Interviewer: How does a binder grip a site that combines a strand's hydrogen-bonding edge with a helical surface of both greasy and charged side chains? Here a 72-residue minibinder faces an SRPBCC family protein from Pseudomonadota.

The target is: MIQRSCRIPVPLADCFALYTRLKADEYIHSDALIAPITHIEMIQGKSFNEVGDVQRITFKGGAVIDEEVLAFVPNRQFVYRGTGFSQPLLSWLDHAKGSFEFEKDGDGTLVTWRYLFYLTPGLGIGPKRLVFKAVVVDLIWNRMMTKTLVNLTQIITLRALQAGKK

The starting binder is: MSFMEKVRKFLAEELRKYAEETGNTNFYADSVTTSIDMLSLNTFNYTATVEIYDLDTDEFLDRLIFEKEVEE

In silico complex, binder last:
């Protein structure tokens, strides 16, 4: 499990509304460890905001991940399940669950992002968990999640300021 | 230096200080929570709550809170 949070200086309802209008490629940016997203397409549903909606994220190099909405509670919670991981270490996953939690914090919003990783059971699962934690969780996901929350905070704050001018 | 490099360097230095102060190098750290509070568009207060465990026994040893202002 890994959890990262940020405080966005935007009221809860506005913050959630702005967040739900963003696509993952607007705030998840590539770096030395993370290939860029090349496109996102809906394969079930319309807007990735109803339980059972599925989006497919394609990365440079052709890797894909499917994400299914498990919960969507306005101004509070968004939960999804990732499947179809095909990269070497990520192929050890049966699935992963991500969640965003939104909570009023004064005149702003506390945003908490959590991931749970479920490896496929089998022989050698103990050593695999150690490697997966060190490389995928503590390095790749930690870097991705922390930078993404910085980006989300900047993007949502700027869009809220622009909207407030009108 | 990137935001993530600054954070990694900060945490590594704080854990090095912990090892020196306690005389213990037989531990691993697991970050329970980290939070980012925007001070300006390019400046954040980074807070990490870190739990220290014995490397051999997985026994909980300590909970540490580290804080730093970091520029994006």

Designer: Every structure and outcome we discuss is a computed prediction, with no experiment behind it.

Interviewer: The first trial swaps a binder strand residue, Ile36Gly. Isoleucine pairs its backbone with target Ser5 and Arg7 and rests against Cys6 and Val150. True or false: the variant would outperform the start.

Designer: False, it is predicted to underperform, with no reliable placement on the target. Glycine probably sacrifices packing and loosens the strand.

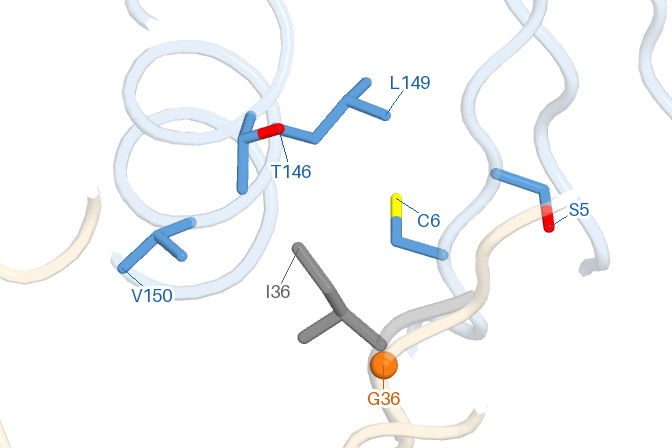
Ile36Gly is overlaid on the earlier pose, old residue gray and new orange, with target Cys6 and Val150 in blue. In every panel, a dashed line is a polar contact in that particular model; the text goes by what most predictions agree on, which may be fewer bonds.

Interviewer: Binder Asp37 touches target Arg7, while Phe44 covers target Val150, Thr153 and Gln154. Does Asp37Thr with Phe44Asp gain or lose affinity?

Designer: It loses predicted affinity, and its position is uncertain. I suspect trading a ring for a charge, but neither swap is isolated.

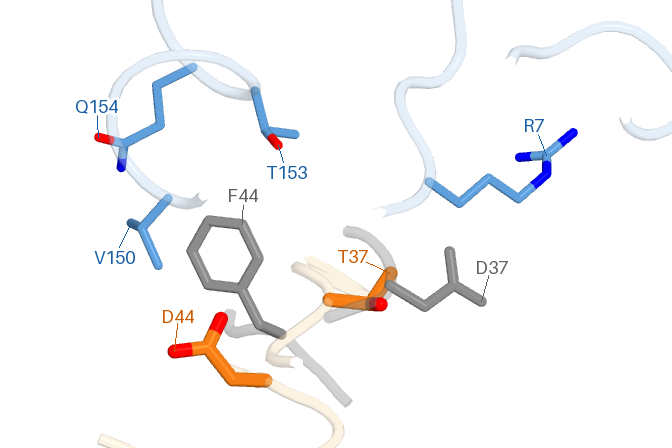
Asp37Thr and Phe44Asp are overlaid on the earlier pose beside target Arg7, Val150 and Gln154.

Interviewer: Binder Met38 nestles among target Pro9, Thr153, Gln154 and Thr157. Does Met38Glu, together with Ile36Lys, compromise recognition?

Designer: Yes, modelled recognition suffers, and no clear arrangement emerges. Burying two charges where hydrophobic side chains sat is probably costly.

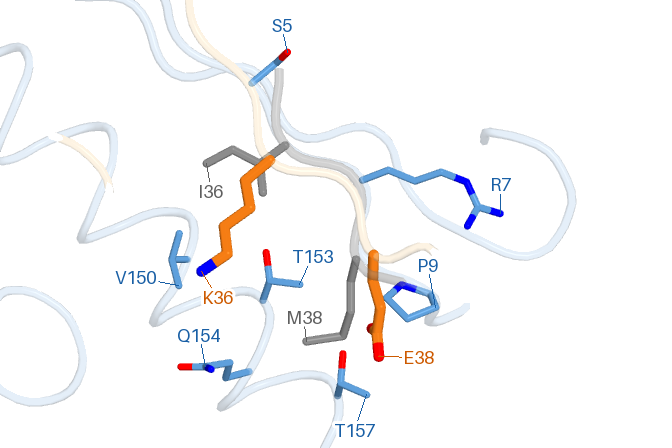
Ile36Lys and Met38Glu are overlaid on the earlier pose near target Pro9, Val150 and Thr153.

Interviewer: Any penalty from Ile36Ala, at the contact with target Cys6 and Val150?

Designer: Yes, a predicted penalty, without a dependable docking. Alanine's methyl likely cannot fill isoleucine's space.

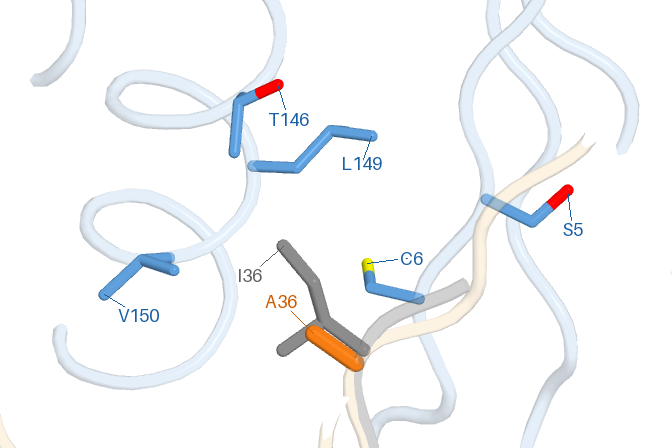
Ile36Ala appears with target Cys6 and Val150.

Interviewer: Met38Ser changes the contact with target Pro9, and Asn42Ser a loop residue grazing target Gln154. Would the pair leave binding unaffected?

Designer: No, binding is expected to drop, and the geometry is unresolved. Lost methionine packing is plausible, though either swap could contribute.

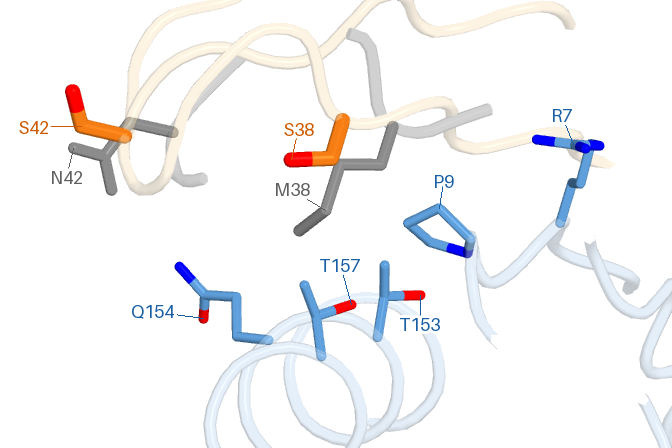
Met38Ser and Asn42Ser are shown with target Pro9 and Gln154.

Interviewer: Binder Thr34 hydrogen-bonds to target Arg4 and pairs backbones with Ser5. Could Thr34Tyr weaken the interaction?

Designer: Yes, it is predicted to. No trustworthy placement results; perhaps the ring is too bulky for this strand position.

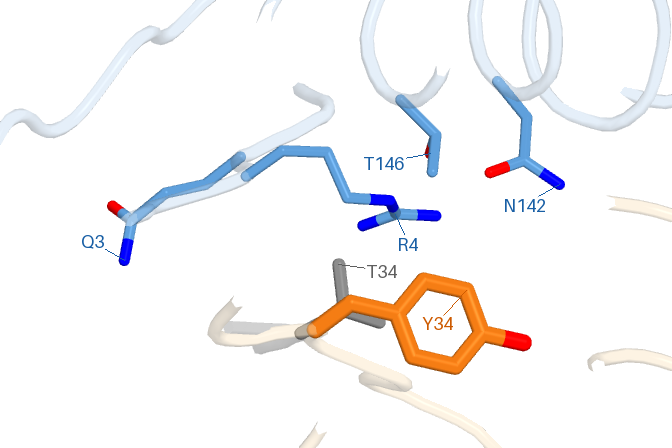
Thr34Tyr appears near target Arg4, Asn142 and Thr146.

Interviewer: True or false: Met38Leu, between target Pro9 and the helix, would outperform the start.

Designer: False, its computed binding is weaker and its placement unsure. Leucine is also hydrophobic, so methionine's flexible, unbranched shape probably matters.

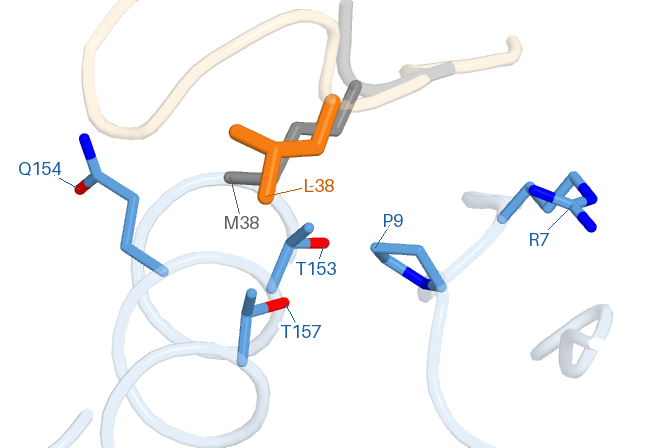
Met38Leu is shown with target Pro9, Thr153 and Thr157.

Interviewer: Does Ile36Ser, again facing target Cys6 and Val150, gain or lose affinity?

Designer: It loses modelled affinity, with no settled docking. Serine seems too small and polar here. The start remains the current lead.

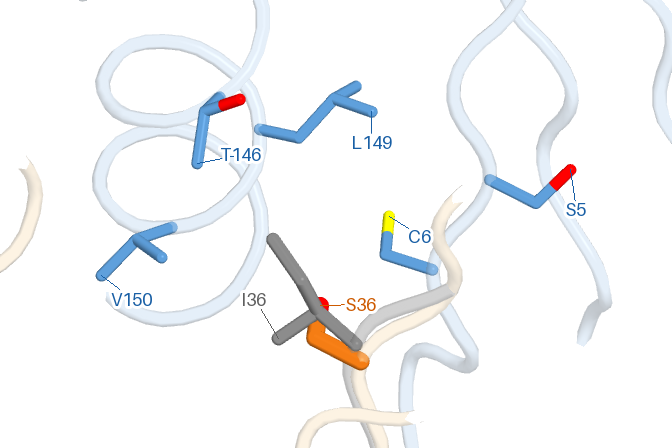
Ile36Ser appears beside target Cys6 and Val150.

Interviewer: Binder Ser35 leans on target Ser5. Does Ser35His compromise recognition?

Designer: No, predicted recognition improves greatly. Histidine hydrogen-bonds to target Ser5 and lies across Ser5, Cys6 and Arg7, while binder Ser31 gains a backbone hydrogen bond to target Arg4. Broader coverage probably steadies the paired strands. This becomes the current lead.

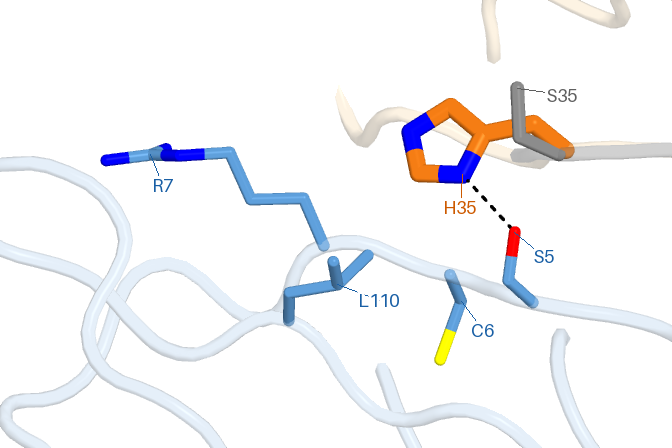
Ser35His is shown with target Ser5, Cys6 and Arg7.

Interviewer: The binder's terminal Glu72 forms a salt bridge with target Lys147. Any penalty from Glu72His?

Designer: Yes, a computed penalty. Histidine touches target Val150, and binder Met4 reaches target Lys147, but these apparently do not repay the lost charge pair.

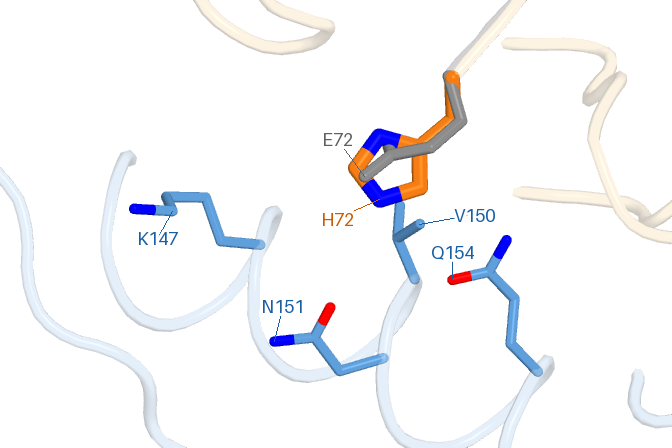
Glu72His appears near target Lys147 and Val150.

Interviewer: Is it true that Asp37Glu, against target Arg7, would leave binding unaffected?

Designer: Yes, essentially unaffected in the prediction. Glutamate keeps the charge and the contact, so extra length seems to add nothing. Asp37 stays.

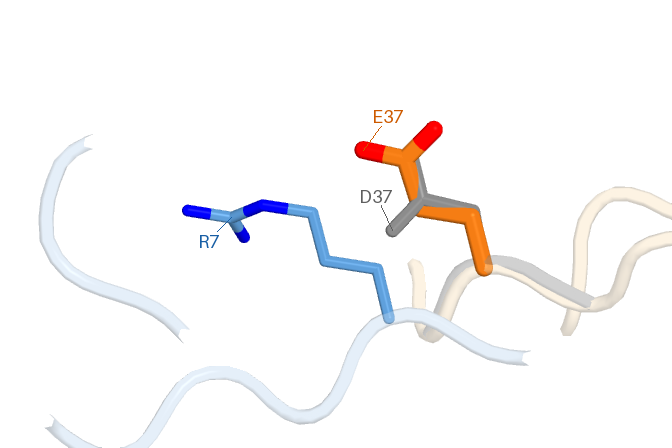
Asp37Glu is shown beside target Arg7.

Interviewer: Binder His35 spans target Ser5 to Arg7, and Ile36 now touches target Thr146 besides Cys6 and Val150. Could His35Tyr with Ile36Ser weaken the interaction?

Designer: Yes, a large loss is predicted. Tyrosine keeps the coverage and reaches target Leu110, but lacks histidine's hydrogen bond. Serine retains only backbone pairing, and binder Ser31 loses its bond. Ile36Ser has already fared poorly alone, making it a suspect without clearing tyrosine.

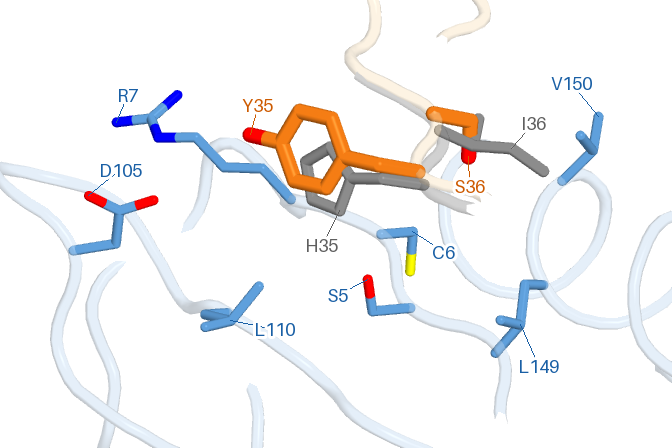
His35Tyr and Ile36Ser appear with target Ser5, Cys6, Leu110 and Val150.

Interviewer: Phe3, on the binder's helix, meets target Val150. True or false: Phe3Asn would outperform the current lead.

Designer: False, it is expected to fall far short. Asparagine makes no lasting contact. Although binder Tyr46 picks up target Thr146, binder Ser31, Thr34 and Asp37 each lose a contact, suggesting that the ring helps seat the strand too.

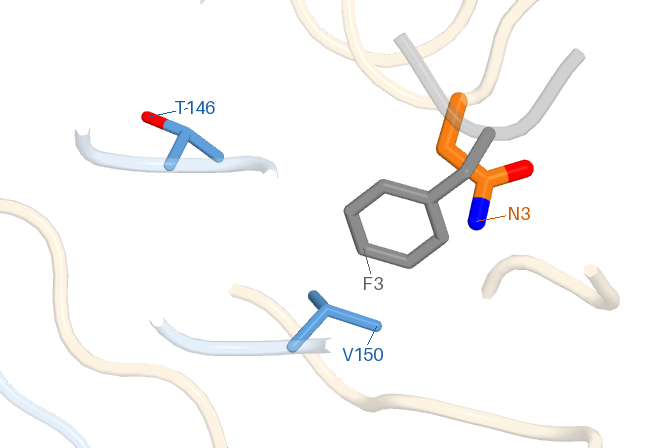
Phe3Asn is shown with target Thr146 and Val150.

Interviewer: Does Ile36Tyr, amid target Cys6, Thr146 and Val150, gain or lose affinity?

Designer: Predicted affinity falls sharply. Tyrosine keeps the backbone pairing and hydrogen-bonds to target Thr146, but abandons Cys6 and Val150. The binder's Ser31 bond and Glu72 salt bridge also go. The ring probably fits this space poorly.

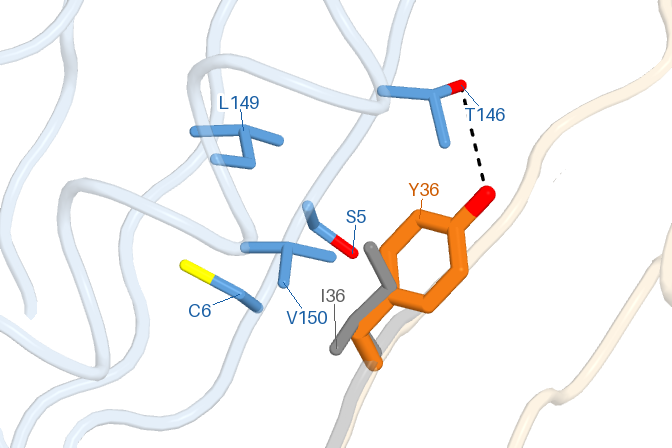
Ile36Tyr appears among target Cys6, Thr146 and Val150.

Interviewer: Binder helix residue Arg8 has no regular target partner, while Glu72 pairs with target Lys147. Do Arg8Glu and Glu72Ala together compromise recognition?

Designer: No, modelled recognition improves. Glu8 forms a salt bridge with target Arg143, while Ala72 only brushes target Val150 and Gln154. A bridge from a helix may be worth more than one from a loose tail, though this trial cannot divide the credit. Both swaps join the current lead.

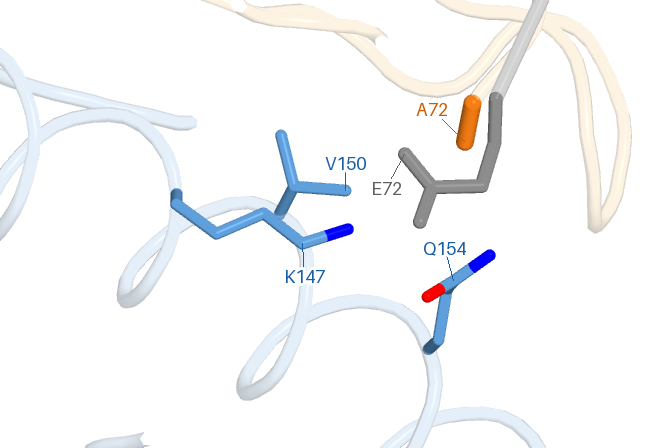
Glu72Ala is shown with target Lys147, Val150 and Gln154.

Interviewer: Any penalty from Met38Glu alone, among target Pro9, Thr153, Gln154 and Thr157?

Designer: Yes, a heavy predicted penalty. Glutamate hydrogen-bonds to target Thr157 but leaves Gln154, and binder Leu41 loses target Leu158. One hydrogen bond probably cannot pay for stripping water from a charge.

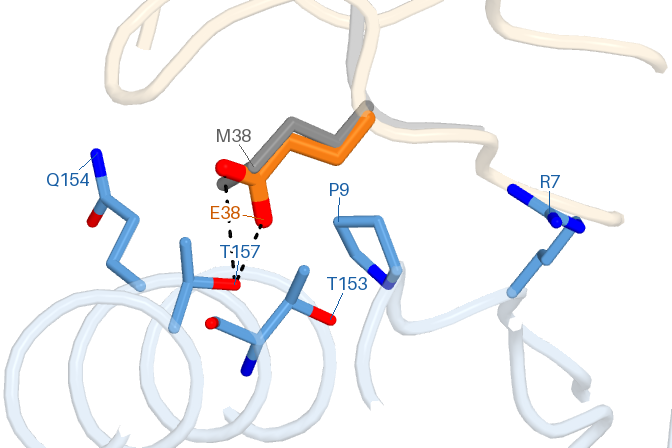
Met38Glu appears beside target Pro9, Thr153 and Thr157.

Interviewer: Binder Phe3 and Phe44 both contact target Val150. Would Phe3Lys with Phe44Met leave binding unaffected?

Designer: No, computed binding drops steeply. Losing both rings may strip away hydrophobic cover, but without a credible complex, contacts cannot explain it.

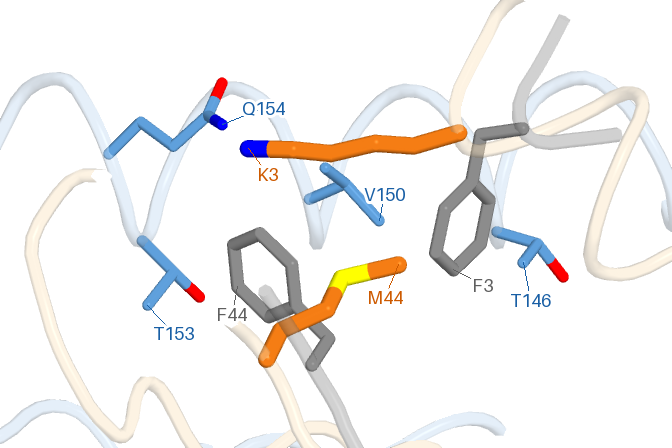
Phe3Lys and Phe44Met are shown with target Thr146, Val150 and Gln154.

Interviewer: Binder Thr33 skims target Gln3 and Arg4. Could Thr33Asn weaken the interaction?

Designer: Unlikely; it is predicted to strengthen it. Asparagine hydrogen-bonds to target Gln3 and Ser5. Binder Ser31 gains a hydrogen bond to target Arg4, while Thr34 gives up one backbone bond to target Ser5. The amide, both donor and acceptor, seems to suit this polar stretch, and the swap is kept.

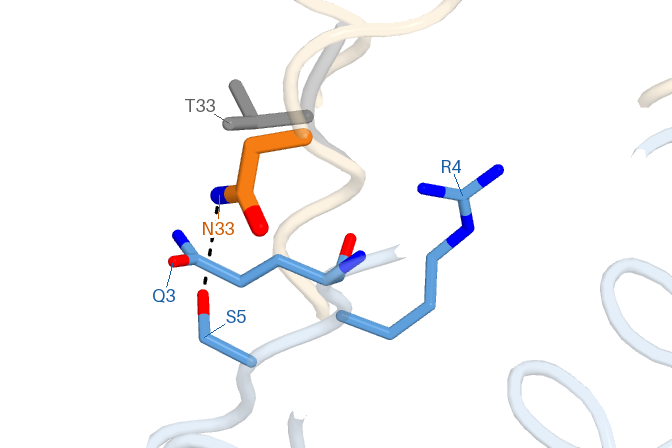
Thr33Asn appears with target Gln3, Arg4 and Ser5.

Interviewer: True or false: Phe44His, over target Val150, Thr153 and Gln154, would outperform the current lead.

Designer: False, it is expected to underperform. Histidine touches only target Gln154, probably being too small and polar to cover the patch.

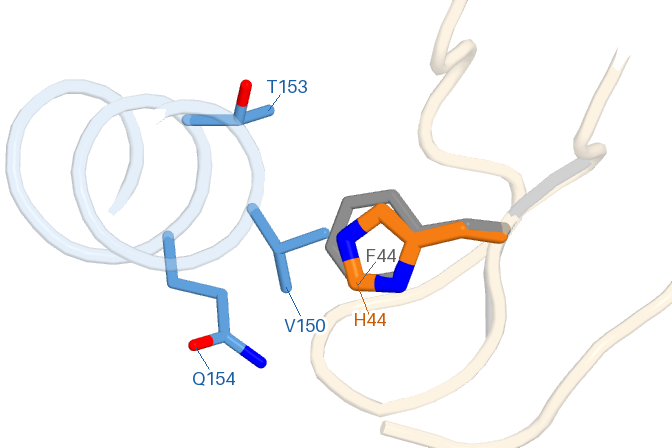
Phe44His is shown with target Val150, Thr153 and Gln154.

Interviewer: Which design comes out best?

Designer: The one carrying Arg8Glu, Thr33Asn, Ser35His and Glu72Ala. It has a confidently modelled interface and is predicted to bind far better than the start.

Its sequence is: MSFMEKVEKFLAEELRKYAEETGNTNFYADSVNTHIDMLSLNTFNYTATVEIYDLDTDEFLDRLIFEKEVEA

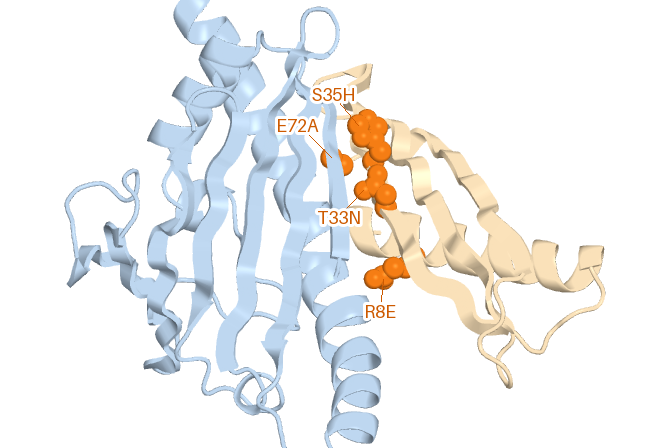
The whole complex shows the target in pale blue and the binder in pale orange, with side chains that differ from the start as orange spheres.

Interviewer: What does this target want from a binder?

Designer: The predictions favor a binder strand paired with target Ser5 and Arg7, with Asn33, Thr34 and His35 supplying side-chain hydrogen bonds. Beside it, they favor well-fitted hydrophobic groups: branched Ile36 and aromatic Phe3 and Phe44 around target Val150, and flexible Met38 between target Pro9 and the helix. An acid facing the target's basic helical residues, as binder Glu8 faces Arg143, also appears useful.

They disfavor shrinking or enlarging binder Ile36, branching or charging position 38, putting a bulky ring at 34, and replacing either of those phenylalanines with a polar residue.